The target was an M10 family metallopeptidase C-terminal domain-containing protein from Sphingomonas.

Target sequence: MSLSSFGEASVGTYNGNHKSQTINASNKADSIFARGGDDTVYANGGDDQAWGGHGHDIVYGGGGNDTLRGGEGNNADEGNDALYGEAGNDTLIGERGNDFLDGGDGDDQLIGGEGDDTLVGGAGADNFAFYPGWGPAGNDRILDFTSGEDTLDLRVYQLSQADVVITSSGSDSLVAVDVNGDGLADFQITLVGASSPVWSDFLLV

Starting nanobody (numbered sequentially, not by an antibody scheme): QVQLVESGGGLVQPGRSLRLSCAASGYPFIFTYMAWYRQAPGKQRELVASIVRDTTINYADSVKGRFTISRDNGKNTVYLQMNSLKPEDTAVYYCNVNGNNYWGQGTQVTVSS

Predicted structure:
Amino acid sequence: MSLSSFGEASVGTYNGNHKSQTINASNKADSIFARGGDDTVYANGGDDQAWGGHGHDIVYGGGGNDTLRGGEGNNADEGNDALYGEAGNDTLIGERGNDFLDGGDGDDQLIGGEGDDTLVGGAGADNFAFYPGWGPAGNDRILDFTSGEDTLDLRVYQLSQADVVITSSGSDSLVAVDVNGDGLADFQITLVGASSPVWSDFLLV
Amino acid sequence: QVQLVESGGGLVQPGRSLRLSCAASGYPFIFTYMAWYRQAPGKQRELVASIVRDTTINYADSVKGRFTISRDNGKNTVYLQMNSLKPEDTAVYYCNVNGNNYWGQGTQVTVSS
């Protein structure tokens, strides 16, 4: 597969095509639509918005407060999107698929979406949010959860502590969530290598 | 896809040291999280140590103070310095990157009189 890059970055809107591409945006606030193919996006500086689109995309936010999305309509993709916020307070949204999200430096918001996602908050106070909008959350893994600093955000479900069961599994902590009150967990969050989180780490309401 | 090559294992006496290495290549380009796991006969694979970039390090309680994880980002390589080895450290050691499900062949560490 041949990858290409655009030349000198420019301010504004960047539109890819249906082929695998490299898009290199400006150091100003940009909107980037990579579309089809397996794309690599460098949003660079500025507060950017980037959509990977269809295919297995890699998106780098760069500097600034960025919003990065894995894309749409990639339910049958075998590969996963990789979103790297880098510096700044970023919002990363995997959407559908089994995605890798790395917030980087700063206070980031990470939303895995549908599928089994792997999340790294990085430095700073990061918010791991779990929404039903893209289909069922799978078994997400957070590789660097820091109690007292990072947050597990379940507010959309309006839960009580009784709806959340925290257990240990080897060196991991498992967070099982019952969103419909039937006494059975609907999804699970694995905090890899982390001691048990405390209730102040959660936003339930 | 991701390829992982572990090395540095061997047969050693209790109290001795070994240094493991694992070269990682493939997709994605940045390996943010690197870790060592081990699996002893008849047991499940367990986390030994992990490192996020160069800053956030975690160790299993059984190895704290004896093992040191480090990495060389220029070579996409993670290391495990294992000091004061004990018979219970006997296992196949595996590296992991970014929490994925791809595993190499591992490297055998045997600590025995």

All structures and binding effects here are model predictions, and experiments might show something different.

Trial 1 made two changes in the binder's CDR3, N98F and G99T. N98 had rested against target F100, and the backbone of G99 had hydrogen-bonded to target R141. Predicted binding was much weaker, and the variant could not be placed reliably on the target. Both new side chains were larger and may have crowded the loop, though their effects could not be separated. The starting nanobody remained the working design.

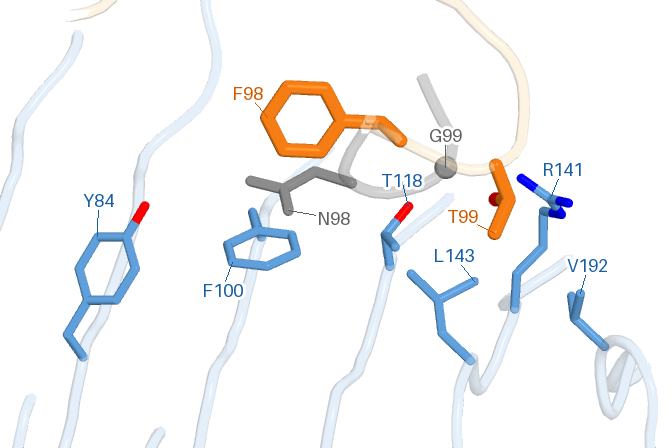
N98F and G99T laid onto the earlier pose near target F100 and R141, with old side chains in gray, new ones in orange and target residues in blue. In every panel, a dashed line is a polar contact in that particular model; the discussion ignores those that don't recur across predictions.

Trial 2 combined T32R and Y33K in CDR1. T32 had touched and hydrogen-bonded to target D102, while Y33 lay against target L143. The pair was predicted to be strongly deleterious and left the binding mode uncertain. Arginine can pair with aspartate but may have been too long for a site that threonine already reached, and lysine offered a leucine less nonpolar surface than a ring did.

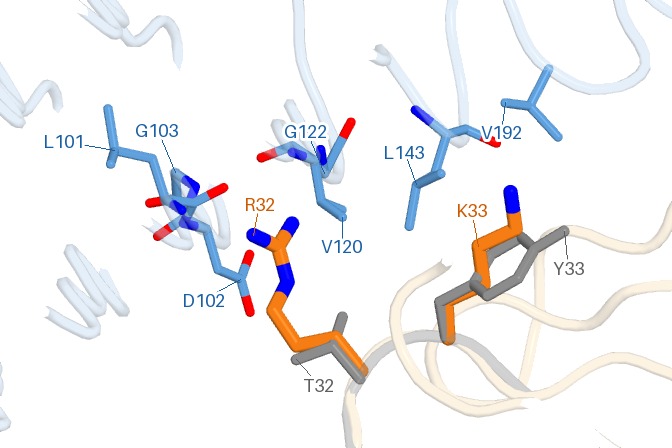
T32R and Y33K laid onto the earlier pose, with target D102, V120 and L143.

Trial 3 tested Y27S alone, replacing a CDR1 tyrosine that leaned on target I58. Predicted binding was weaker, and no dependable pose emerged. Serine was probably too small to maintain that nonpolar contact, which the starting interface may have needed.

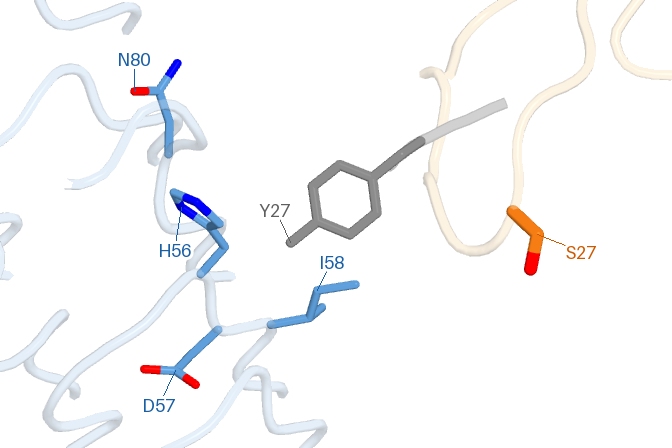
Y27S laid onto the earlier pose beside target H56, D57 and I58.

Trial 4 paired Y33F with N98L, at the binder residues touching target L143 and F100, respectively. The result was much weaker predicted binding, with no clear placement on the target. Although both contacts were with nonpolar side chains, removing the tyrosine hydroxyl and the asparagine amide together did not help. Either group might have had a role that those contacts did not reveal.

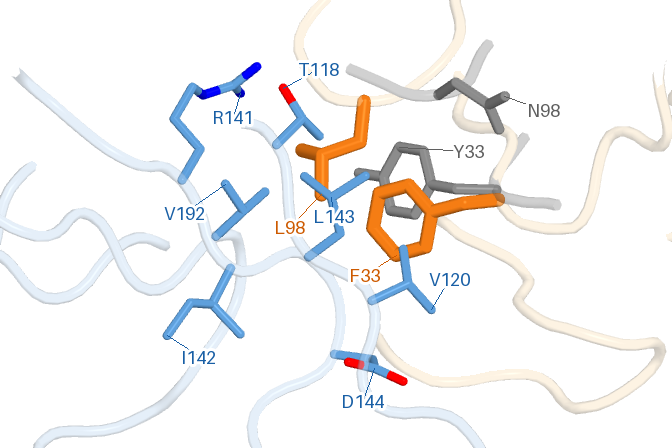
Y33F and N98L laid onto the earlier pose near target R141, L143 and V192.

Trial 5 made I30G together with N98F. In CDR1, I30 had sat against target Y60 and Y84, with a backbone hydrogen bond to Y84, and N98 had touched target F100. These changes were predicted to be highly deleterious, and the complex was poorly defined. Glycine left no side chain to cover the two tyrosines and could have loosened the loop, but N98F might also have been responsible.

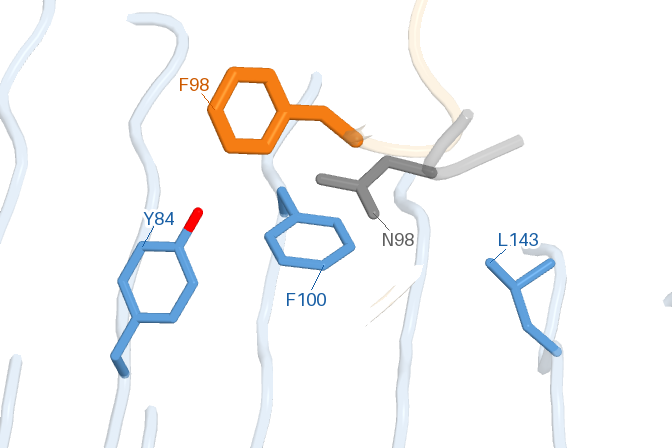
N98F with target Y84, F100 and L143.

Trial 6 introduced I30R and Y33W, replacing the isoleucine on target Y60 and Y84 and the tyrosine on target L143. Predicted binding was much stronger. R30 preserved the contacts with both tyrosines and the backbone hydrogen bond, and added a salt bridge to target E86. W33 touched target V192 as well as L143 and hydrogen-bonded to the L143 backbone. Elsewhere, binder F29 and T32 gained contact with target F100, and binder V52 with target V120.

Both new residues plausibly helped by combining packing with a polar interaction: arginine has a hydrocarbon stem and a charged tip, and tryptophan a broad ring with an NH donor. Neither was tested alone, and both were carried into the new working design.

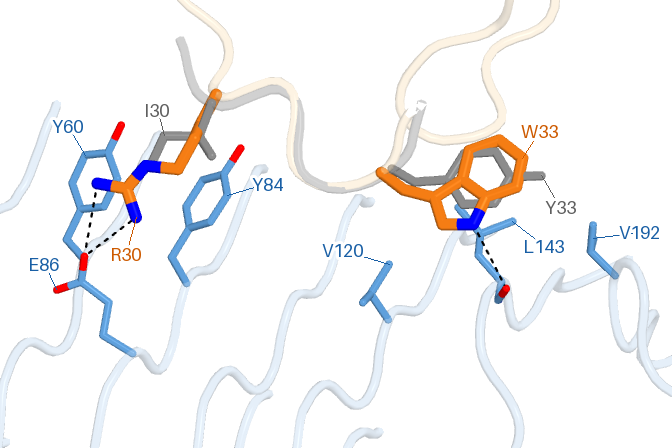
I30R and Y33W with target Y60, Y84, E86, L143 and V192.

Trial 7 tried R30Y and R53L. R30 had lain across target Y60 and Y84 and paired with E86, while R53 in CDR2 formed a salt bridge with target D102. Predicted binding became far weaker, and the variant had no trustworthy pose. The likely cost was the removal of two positive charges facing acidic residues, although the share of each was unknown.

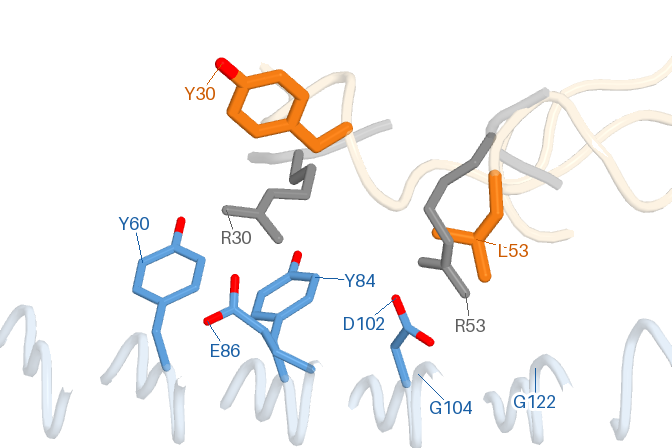
R30Y and R53L laid onto the earlier pose, with target Y60, Y84, E86 and D102.

Trial 8 changed CDR3 with N98D and N100M. Binder N98 had contacted target F100, and binder N100 had only grazed target R141. The combination was predicted to be strongly deleterious, and its position on the target was unresolved. Aspartate is close to asparagine in shape, so its charge or its lack of a side-chain hydrogen-bond donor may have mattered. An effect of the methionine could not be excluded.

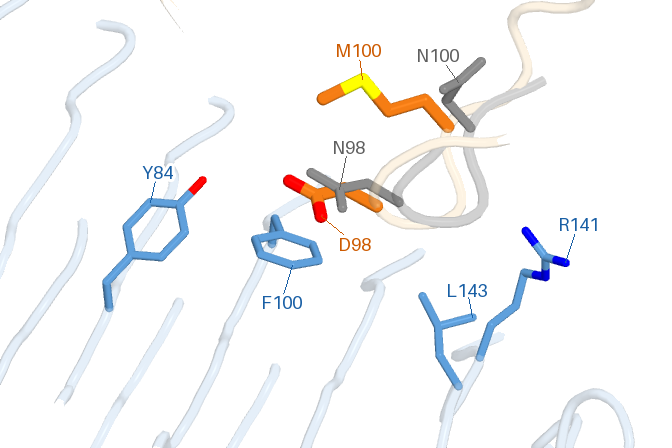
N98D and N100M near target F100, R141 and L143.

Trial 9 tested N98L by itself, at the position resting on target F100. Predicted binding was much weaker, with no reliable docking arrangement. Leucine would ordinarily suit a neighboring phenylalanine, so that contact did not explain the result. The asparagine may instead have been supporting the shape of CDR3.

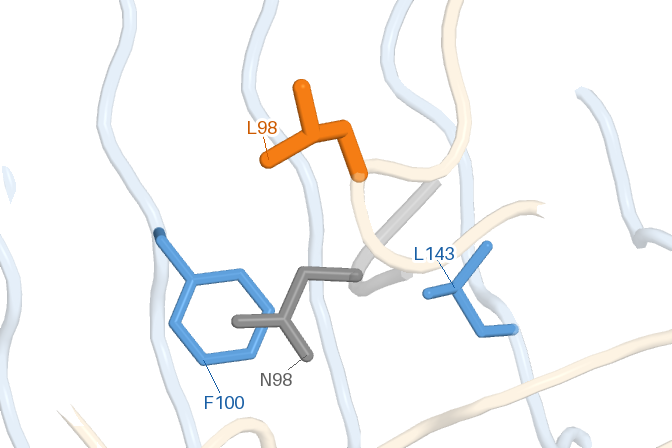
N98L laid onto the earlier pose beside target F100 and L143.

Trial 10 combined F29Y in CDR1 with N100G in CDR3. F29 had been touching target A82 and F100, and binder N100 had made only marginal contact with target R141. The changes were predicted to be highly deleterious. Y29 touched target I58 and A82 but not F100, G100 had no consistent partner, and binder I57 lost its contact with target D144. The added hydroxyl may have displaced the ring, or glycine may have made CDR3 too flexible. The working design was still that of trial 6.

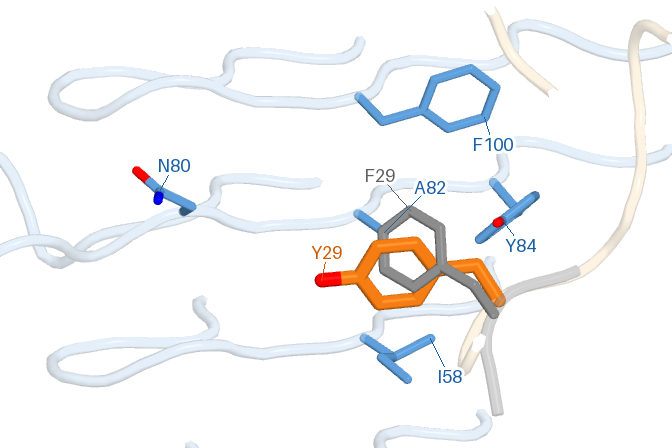
F29Y among target I58, A82, Y84 and F100.

Trial 11 made the single change T56K in CDR2, where the threonine had no persistent contact with the target. Predicted binding was stronger. K56 formed salt bridges with target D144 and D150, lay against G122 and D144, and hydrogen-bonded to their backbones and to T146. Binder V52 gained contact with target D144, while binder I57 lost it and binder F29 left target F100. Lysine's length and positive charge probably let it reach an oxygen-rich patch that threonine could not use. T56K joined the working design.

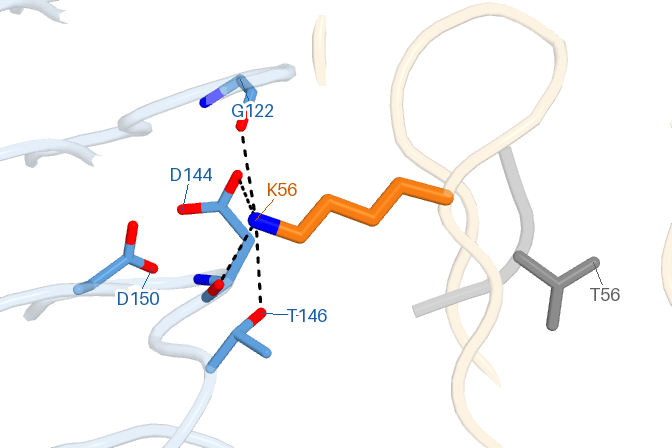
T56K with target G122, D144, T146 and D150, the old binder laid onto the new pose.

Trial 12 made Y27D and F29P in CDR1. By this stage Y27 no longer touched the target consistently, and F29 sat against target I58 and A82. The pair was predicted to be beneficial. D27 also had no regular partner, P29 rested on target I58 and Y84, and binder R30 lost its backbone hydrogen bond to Y84. Proline may have stiffened the loop while still supplying a nonpolar contact, and Y27 may have become dispensable since trial 3. The contacts alone did not account for the gain or assign it to either change, and both were kept.

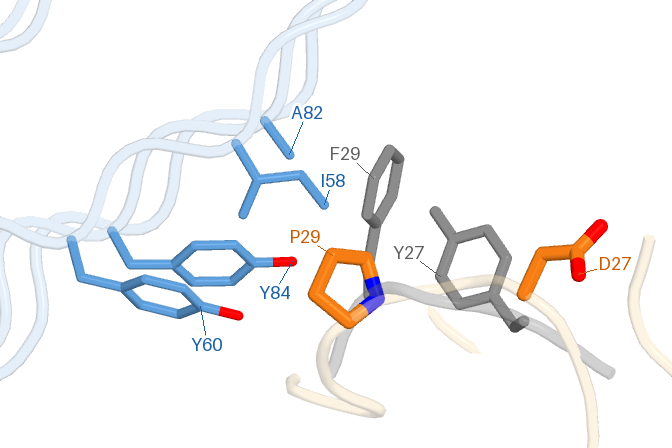
F29P and Y27D near target I58, Y60, A82 and Y84.

Trial 13 tried P29V and W33M. P29 had touched target I58 and Y84, and W33 had covered target L143 and V192 while hydrogen-bonding to the L143 backbone. Much weaker binding was predicted. V29 made no lasting contact, and M33 retained only the packing against L143. Hydrophobicity alone seemed insufficient, as valine lacked proline's backbone constraint and methionine lacked tryptophan's breadth and ring NH.

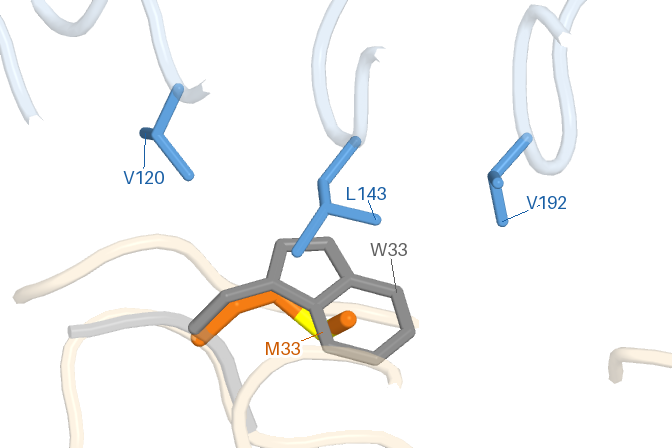
W33M with target V120, L143 and V192.

Trial 14 tested N98I alone, again replacing the asparagine next to target F100. The change was predicted to be strongly deleterious and gave no well-defined complex. Every variant carrying F, L, D or I at this position had fared similarly, with leucine and isoleucine each sufficient alone. This suggested a need for the small, neutral amide, although its exact role remained unclear.

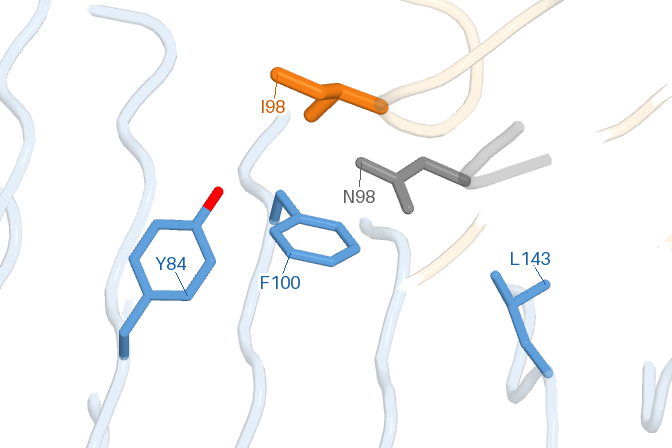
N98I near target Y84, F100 and L143.

Trial 15 paired T32A with G99S. T32 had nestled against target F100, D102 and V120 and hydrogen-bonded to D102, while the G99 backbone bonded to target R141. Predicted binding was weaker. A32 only brushed those three residues and lost the hydrogen bond, and binder P29 came away from target I58 and Y84. S99 hydrogen-bonded to R141 and touched target L143. The losses along CDR1 may have outweighed anything serine added, though neither change was isolated.

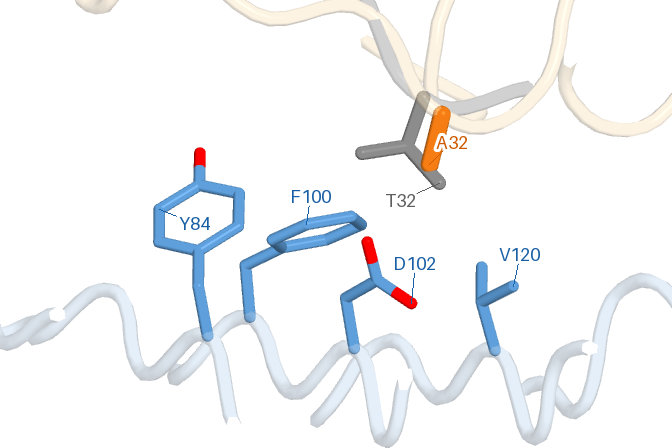
T32A with target F100, D102 and V120.

Trial 16 introduced P29E and W33T, replacing the proline on target I58 and Y84 and the tryptophan on target L143 and V192. Predicted binding was far weaker. E29 scarcely reached target I58 and Y60, and T33 touched target V120 and L143 but lost V192 and the backbone hydrogen bond. A charged side chain probably suited the surface around I58 poorly, and threonine appeared too small to stand in for tryptophan.

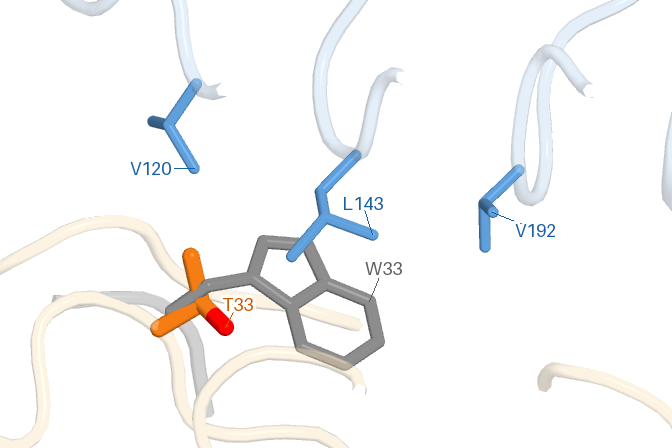
W33T with target V120, L143 and V192.

The best design overall was the working design from trial 12. It carried Y27D, F29P, I30R, Y33W and T56K, had a confidently modelled interface, and was predicted to bind much more strongly than the starting nanobody.

Final sequence: QVQLVESGGGLVQPGRSLRLSCAASGDPPRFTWMAWYRQAPGKQRELVASIVRDTKINYADSVKGRFTISRDNGKNTVYLQMNSLKPEDTAVYYCNVNGNNYWGQGTQVTVSS

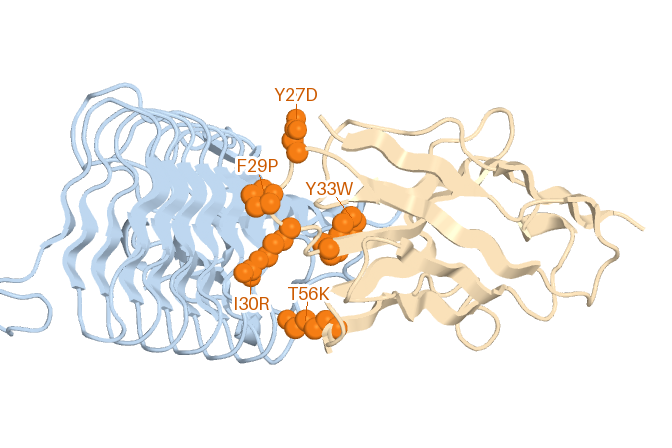
The whole final complex, with the target in pale blue, the binder in pale orange and side chains that differ from the start as orange spheres.

Against this target, the predictions favored a CDR1 that covered exposed nonpolar side chains while meeting nearby polar groups. That meant a compact proline at binder position 29 on target I58 and Y84, arginine at 30 across Y60 and Y84 and paired with E86, a small hydroxyl-bearing threonine at 32 by F100, D102 and V120, and tryptophan at 33 on L143 and V192. In CDR2, they favored long, positive side chains facing acidic residues: R53 at target D102, and K56 at target D144, D150 and, in the final model, E149. Binder V52 added packing on target V120 and D144, while binder N58 and L47 hydrogen-bonded at target G193 and S171. In CDR3, the preference was to retain N98 against target F100 and G99 at target R141.

The predictions argued most clearly against replacing binder N98, even with a hydrophobic residue that looked suited to its neighbor. They also disfavored shrinking W33, exchanging P29 for valine or glutamate, substituting T32 and removing the charges at 30 and 53, although that evidence came from paired changes.